Researcher: The target is an acetyltransferase, possibly just one domain of it: MMRKKELAFLKECLRVEVIGNKDKKFSWARTIRHAWRQPKRRFLFWWRIASYLYGSNNKQLKKIGKRINRKLFFKYNTDIELGVSIAPGLYIGHYSGIVITRYATIGKNFNIRQNTTIGLKNNNTNKITIGDNVNVGANSCIISENIVIGDNVKIGAFTFVNKTIPSNSIYYTKKENICKEWEV

The starting design is this 66-residue minibinder: DDDEEELEELFQYFKEESKNNPALQELFGDPDDFEKSRYYDGDGDDEDSEYYYKQFFKEYFAFLEQ

The two are predicted to dock like this:
Amino acid sequence: MMRKKELAFLKECLRVEVIGNKDKKFSWARTIRHAWRQPKRRFLFWWRIASYLYGSNNKQLKKIGKRINRKLFFKYNTDIELGVSIAPGLYIGHYSGIVITRYATIGKNFNIRQNTTIGLKNNNTNKITIGDNVNVGANSCIISENIVIGDNVKIGAFTFVNKTIPSNSIYYTKKENICKEWEV
Amino acid sequence: DDDEEELEELFQYFKEESKNNPALQELFGDPDDFEKSRYYDGDGDDEDSEYYYKQFFKEYFAFLEQ
């Protein structure tokens, strides 16, 4: 049984994230060429395939998807849980130390950087909803029980998010640096 | 030429491996559909396609190993 909608979604994600040219049509030859010519896009290539296979009712396909994602975790130190809903246009600046819970729903053109966590504060009874065109700076945490981050939100580097953020916002954690003389 | 011969060998390899590989069938469809897709690029940038398909299959099968 063919999963036409899910396959079309996979192909659109790969077209935007791996080919990267808005005017180019999807083809496997073009997608694979881009993934291998641009190693930074190869994680997205495999993660989207793993996510597609994981969504199958076929246990063997799910198992292959899990195997791919486990090896991606070991290779890139990136843990984007299978089952998470992420719309097309995912961009990852640097891969190391990213954690994204499967209980998130994330809109188009999501931009995330290294050492950043999107996670639940408690068990899986809650969800984190993130709108379109959200940019999250490095070393940040979105950890909460049940929040909504709107569209067109910029979250600064080294920022803790535990509450709903309205659309069209810039959000960051205020920091205070302390410089004291070292006693030798 | 040599590139076309290598692409045909890769296609025959895919046909043999897809018999017991449901993930490849899920992604590419049946071998006849894969045959059509491997030649079309639309932008004239099709040289090296065989090289990149080999790299893809090499890494795909590496994921299946433990």

Modeller: The structures are predictions, and every verdict on binding is computed from their interfaces, not measured.

Researcher: Is the Y60R mutant predicted to bind less well than the starting design?

Modeller: Yes, far less well. Binder Y60, in helix 4, rests against the target's W46, and with arginine there the binder cannot be placed reliably. A flexible, charged side chain is probably a poor substitute for a ring beside that tryptophan.

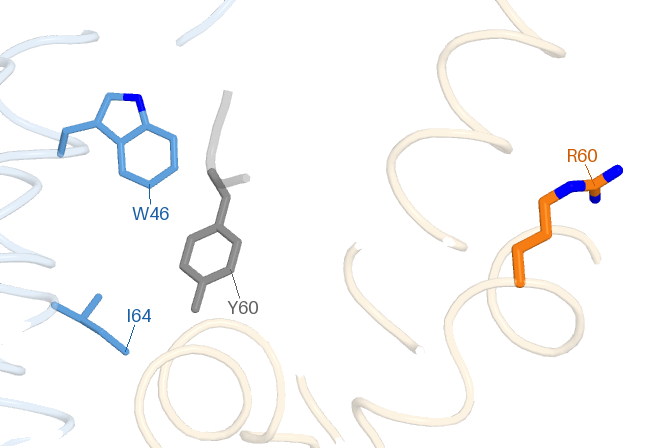
Y60R overlaid on the earlier pose near W46 and I64, with the old side chain gray, the new one orange and target residues blue. In every panel, a dashed line is a polar contact in that particular model; some don't hold up in repeat predictions, and the text doesn't count them.

Researcher: Do the predictions make Y53W worth pursuing for binding?

Modeller: Yes, it is predicted to bind far better. Binder Y53, also in helix 4, lies against the target's A29 and I32 and hydrogen-bonds to the A29 backbone. Tryptophan gives up that bond but stays against both residues and reaches target W28 too. The larger ring seems to cover this hydrophobic patch more fully. This mutant becomes the current lead.

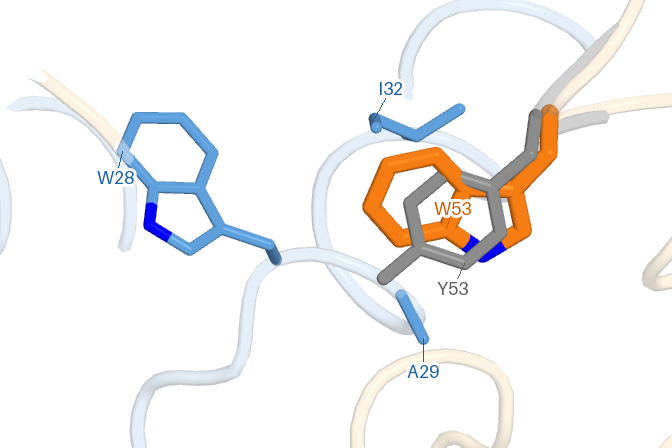
Y53W with target W28, A29 and I32.

Researcher: Assume E26D+Q55R+F63M goes into the current lead. Is binding predicted to drop?

Modeller: Yes, it is predicted to drop. In binder helix 2, D26 keeps the glutamate's salt bridge to target R3 but loses touch with L53, and neighbouring binder L27 loses its backbone hydrogen bond to target W28. In helix 4, R55 still meets target W36, and M63 still meets W46, I68 and K71. Shorter reach at 26 or the missing ring at 63 could matter, but the effects cannot be separated.

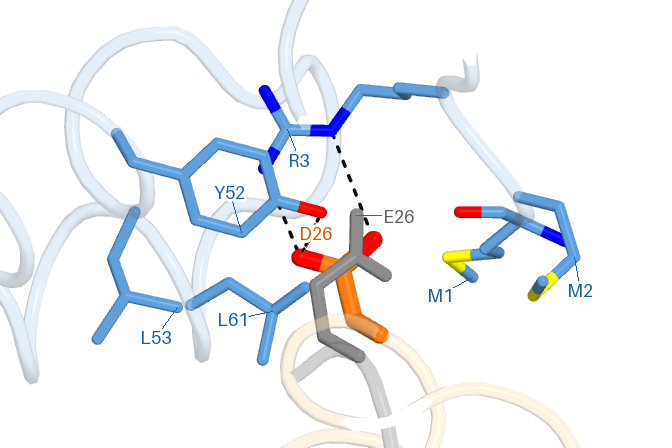
E26D with target M1, M2, R3, Y52, L53 and L61.

Researcher: Weaker or stronger in the prediction: the binder with P22W+E59V+F63V?

Modeller: Much weaker, with no dependable pose. In the current lead, binder P22 in helix 2 touches target L61, E59 hydrogen-bonds to target W46 and pairs with K75, and F63 sits against W46, I68 and K71. Valine is short, cannot make those polar interactions and suits helices poorly, while tryptophan adds considerable bulk at 22. Any of these could contribute.

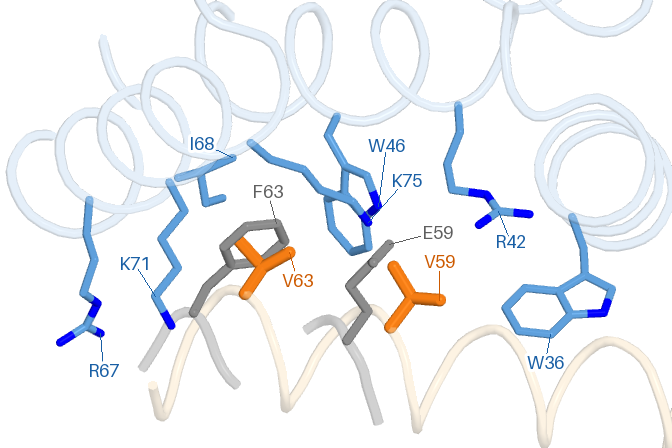
F63V and E59V with target W36, R42, W46, R67, I68, K71 and K75.

Researcher: I'm deciding whether to order R38F. Is it expected to bind better or worse than the current lead?

Modeller: Neither, it is predicted to be about the same. Binder position 38, in helix 3, only grazes target A29 with either side chain, so its chemistry probably matters little. Binder P22 picks up a contact with target Q60, to no evident benefit. The swap is not kept.

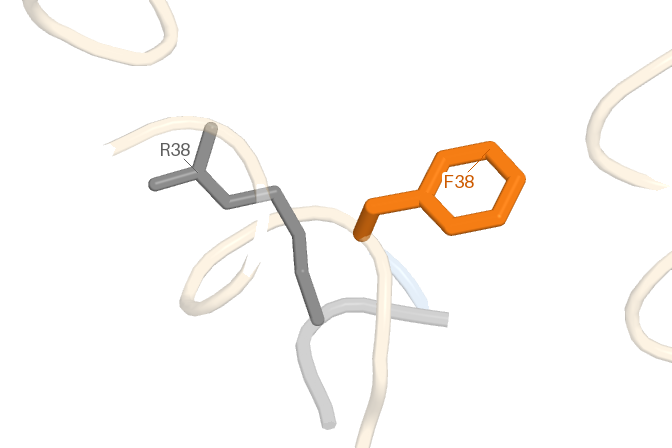
R38F, with no target residue near enough to draw.

Researcher: Tighter or looser predicted binding after F28I+E59D+L64Y?

Modeller: Much looser, and the binder's placement becomes uncertain. The swaps remove the helix 2 ring that meets target W28, shorten the acid that reaches target W46 and K75, and put a bulkier residue against target I64. Each could disturb the fit, but none is tested alone.

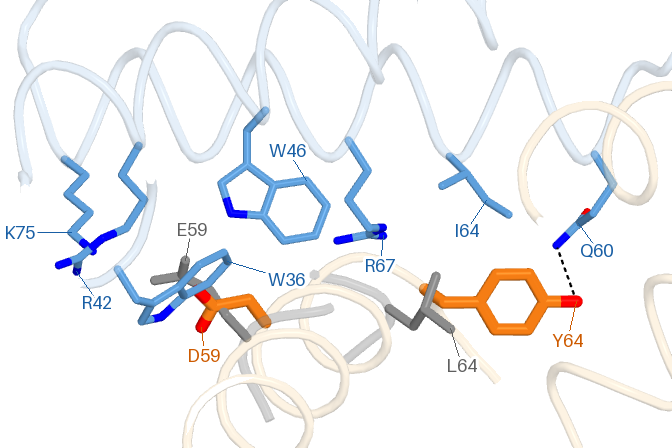
E59D and L64Y with target W36, R42, W46, Q60, I64, R67 and K75.

Researcher: Is E26K+Y40Q+Q55E predicted to bind less well than the current lead?

Modeller: Yes, far less well, and no convincing complex emerges. Binder E26 forms a salt bridge with target R3, which lysine would be expected to repel. That is a plausible cause, though the mutant also changes binder Y40, which skims target A29, and puts a charge at 55 against target W36.

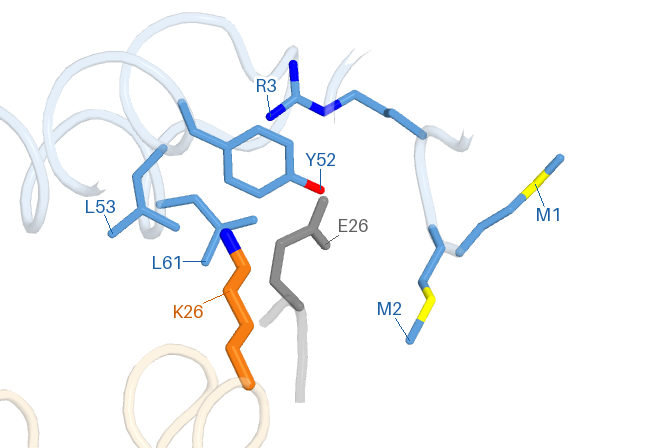
E26K overlaid on the earlier pose, with target M1, M2, R3, Y52, L53 and L61.

Researcher: Going by the predictions, is N21I worth pursuing?

Modeller: No, it is predicted to bind far worse. Binder position 21 lies in the loop before helix 2 and makes no lasting contact with the target as either residue. Binder L27 loses its backbone hydrogen bond to target W28, but the contacts hardly explain so large a drop. Asparagine may help shape the start of the helix.

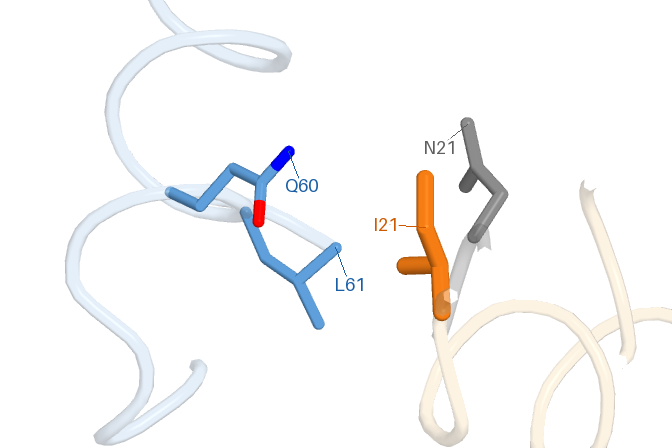
N21I with the old binder overlaid on the new pose, near target Q60 and L61.

Researcher: Suppose we introduce E26R+Y52L+Q55M. Is binding predicted to fall?

Modeller: Yes, it is predicted to fall steeply, leaving no trustworthy pose. Position 26 again turns positive beside target R3. The binder's Y52, in helix 4, also loses the ring that lies against target R33, W36 and R37, along with its hydrogen bond to R37. Methionine at 55 changes another neighbour of W36, so the blame cannot be assigned.

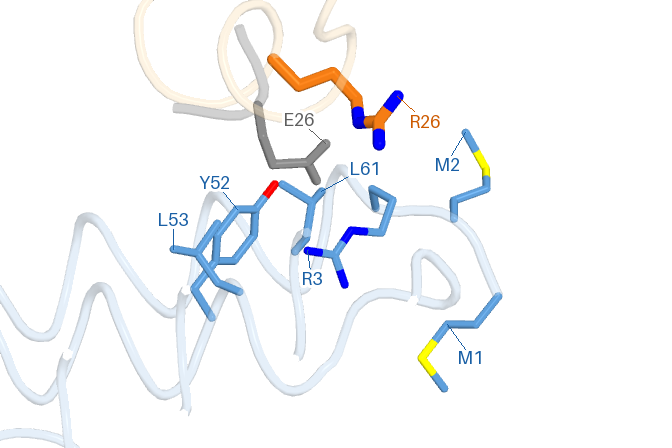
E26R with target M1, M2, R3, Y52, L53 and L61.

Researcher: Does the binder with D43K come out weaker or stronger in the model?

Modeller: Much weaker. Binder D43 sits in the loop before helix 4 and forms salt bridges with the target's K24, R30 and R33. Lysine holds none of them, and new contacts between binder Q66 and target K71 do not compensate. This positive cluster appears to need an acidic partner.

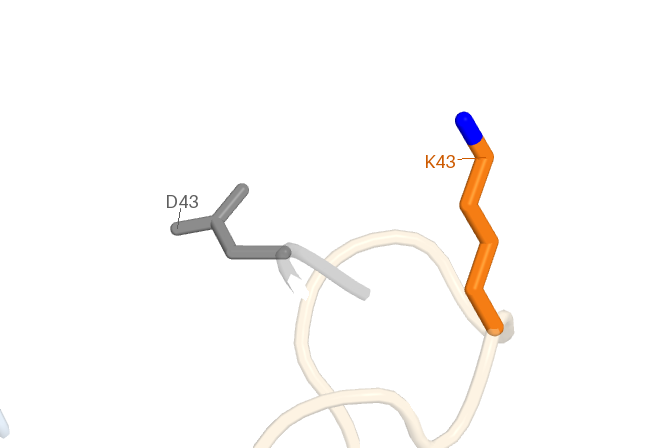
D43K with the old binder overlaid on the new pose and no target residue near enough to draw.

Researcher: If I order R38F+Y60F+F63Y, should I expect better or worse binding than with the current lead?

Modeller: Better; predicted binding improves. Binder F38 still only brushes target A29, and F60 keeps a ring against target W46. Y63 retains the contacts with target W46, I68 and K71 and adds a backbone-mediated hydrogen bond with R67. Elsewhere, binder F34 reaches target W28, A23 shifts from target L53 to L61, and E26 loses its hydrogen bond to target Y52. R38F alone makes little difference, which points toward the helix 4 swaps without isolating either. All three join Y53W in the current lead.

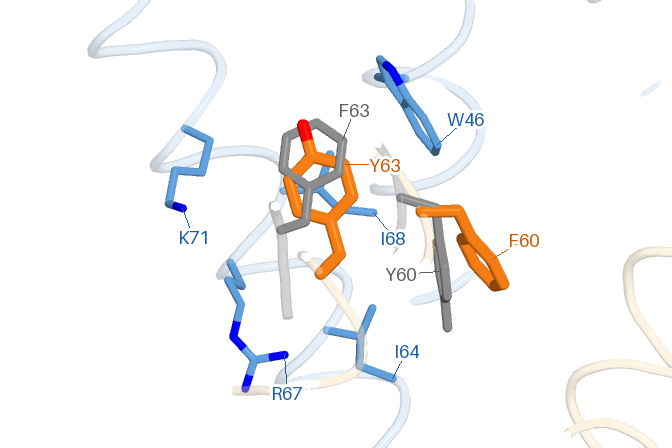
F63Y and Y60F with target W46, I64, R67, I68 and K71.

Researcher: Tighter or looser in the prediction after N21I, this time on the updated lead?

Modeller: Looser. Binder position 21 still stays clear of the target. Binder A23 loses target L61 and binder F34 loses target W28, while L27 regains its backbone hydrogen bond to W28. Since that bond goes in one background and returns in the other, it cannot explain both drops. An indirect effect on the loop's shape seems more likely.

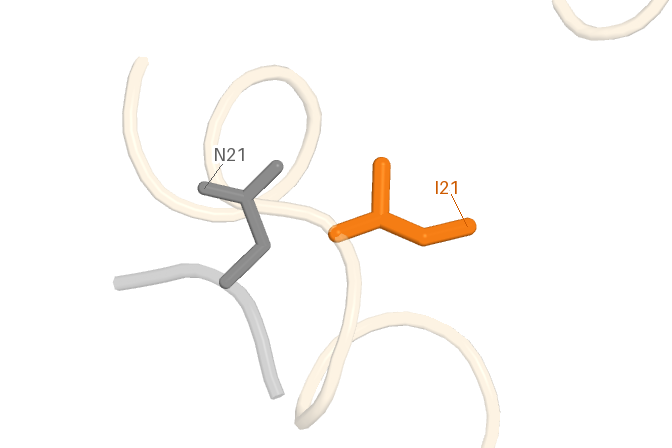
N21I, with no target residue close enough to show.

Researcher: Is G42E+D43K+S49A predicted to bind less well than the current lead?

Modeller: Yes, far less well, with no settled placement on the target. Binder G42 only skims target A29, and S49 in helix 4 has no persistent target partner. D43K removes the salt bridges to target K24, R30 and R33. It is the likeliest cause, given its large effect alone, and the new acid next door does not rescue it.

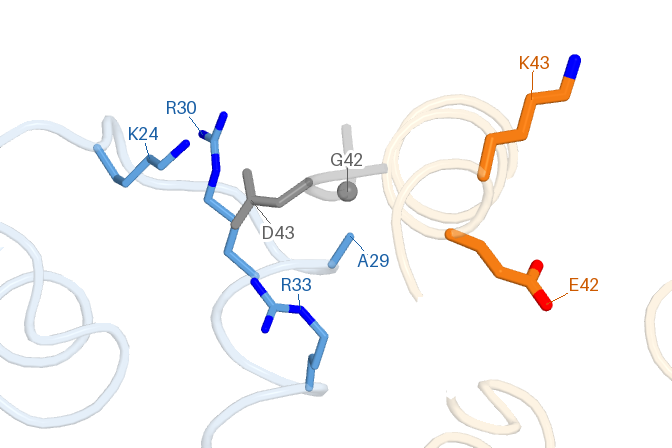
D43K and G42E overlaid on the earlier pose, with target K24, A29, R30 and R33.

Researcher: Is G42E by itself worth pursuing for predicted binding?

Modeller: Not for binding, which is predicted to be essentially unchanged. Binder E42 gains a salt bridge to target R30, and binder D41 gains one to R33. However, D41 loses its hold on target S27, and binder D43 no longer nestles against R30. The loop seems to trade one set of contacts for another, and the current lead stays.

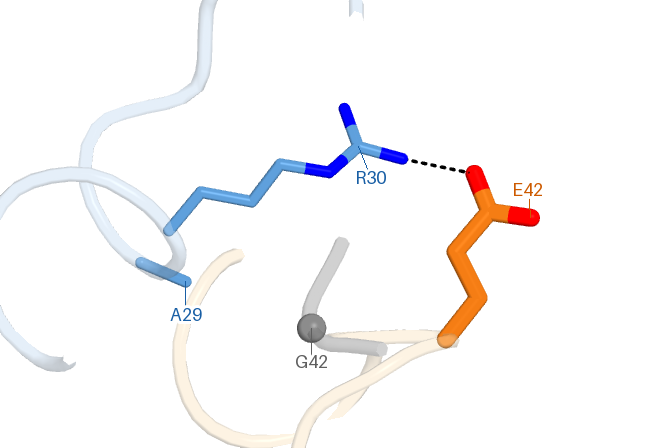
G42E with target A29 and R30.

Researcher: Assume L64D is introduced. Is binding predicted to drop?

Modeller: Yes, it is predicted to drop sharply. Binder L64, near the end of helix 4, lightly touches target I64 and R67. Aspartate only brushes R67 and forms no salt bridge. Farther away, binder F34 loses target W28 and the helix 2 contacts rearrange. The small local change does not explain the result well; leucine may help support the binder's own fold.

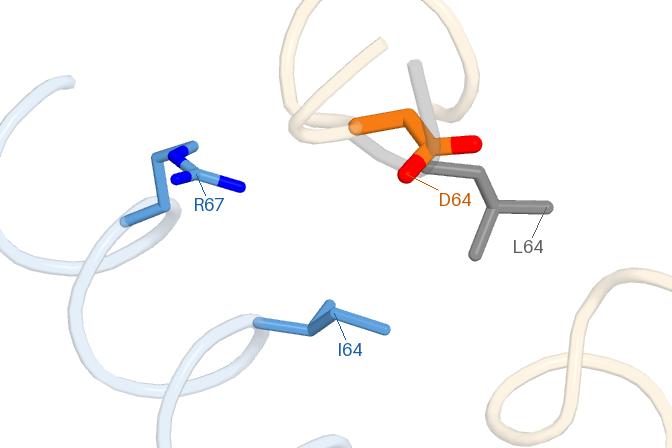
L64D with target I64 and R67.

Researcher: Weaker or stronger, as modelled: D41E+Y52F+E59Q?

Modeller: Weaker. Binder D41 touches target S27 and makes a backbone hydrogen bond with it, which the longer glutamate loses. Binder F52 keeps the tyrosine's contacts with target R33, W36 and R37. Binder Q59 still hydrogen-bonds to target W46, but no longer to W36. The lost bonds may account for the decline, though no swap is isolated.

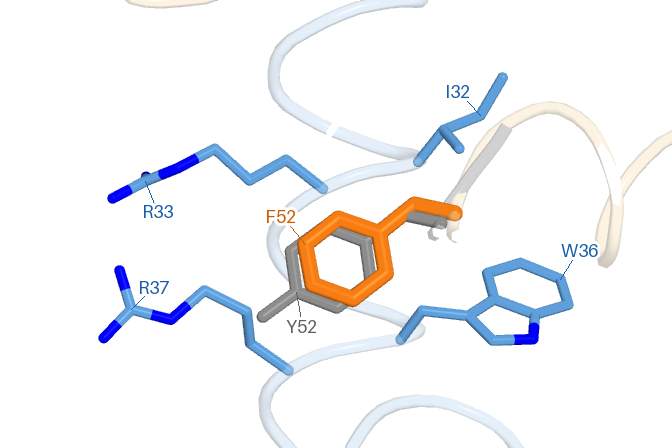
Y52F with target I32, R33, W36 and R37.

Researcher: I'm considering an order of F28Y+D43S+L64E. Is it predicted to bind better or worse than the current lead?

Modeller: Worse; predicted binding drops a long way. Binder Y28 loses the phenylalanine's contact with target W28, and neutral S43 merely skirts target K24, R30 and R33. Binder E64 gains a backbone hydrogen bond with target R67, and E26 recovers its salt bridge to target R3, but these evidently fall short. The result fits a need for an acid at 43, although the other swaps may share the blame.

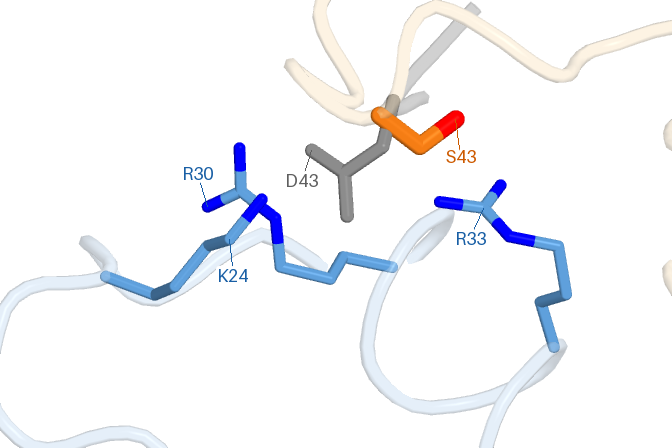
D43S with target K24, R30 and R33.

Researcher: Tighter or looser predicted binding after D2E?

Modeller: Neither, really. Binder position 2, at the start of helix 1, does not engage the target with either acid, so a little extra length probably has nothing to act on. The swap is not kept.

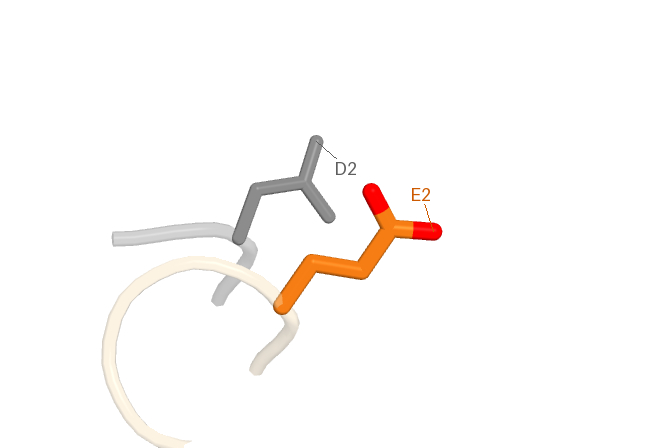
D2E, with no target residue near enough to draw.

Researcher: Which design is best overall?

Modeller: The one carrying R38F+Y53W+Y60F+F63Y, which has a confidently modelled interface and is predicted to bind far better than the starting design: DDDEEELEELFQYFKEESKNNPALQELFGDPDDFEKSFYYDGDGDDEDSEYYWKQFFKEFFAYLEQ

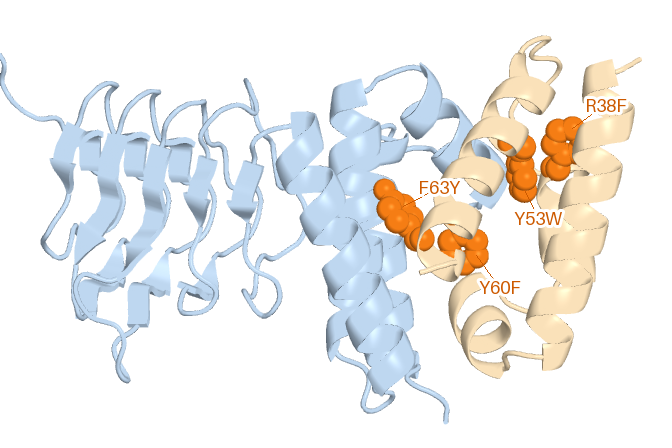
The final complex, with the target pale blue, the binder pale orange and the side chains changed from the start as orange spheres.

Researcher: What does this target want from a binder?

Modeller: The predictions favor aromatic side chains along binder helix 4, facing the target's tryptophan-rich surface. The clearest case is W53 against target W28, A29 and I32. Binder Y52 covers target R33, W36 and R37, while F60 and Y63 meet target W46. Binder F56, never varied, lies against target I32, W36, F45 and W46, and binder L27, F28 and F34 gather around target W28.

They also favor aspartate at binder 43, facing target K24, R30 and R33. Keeping binder E26 near target R3, D41 at S27 and E59 at W36 and W46 looks prudent, though that evidence comes only from combined swaps. Binder positions 2, 38 and 42 tolerate the changes tried.

The predictions argue against a positive charge at binder 43 or 60, and probably at 26. They also disfavor isoleucine at 21 and aspartate at 64, even though the residues they replace have little or no contact with the target.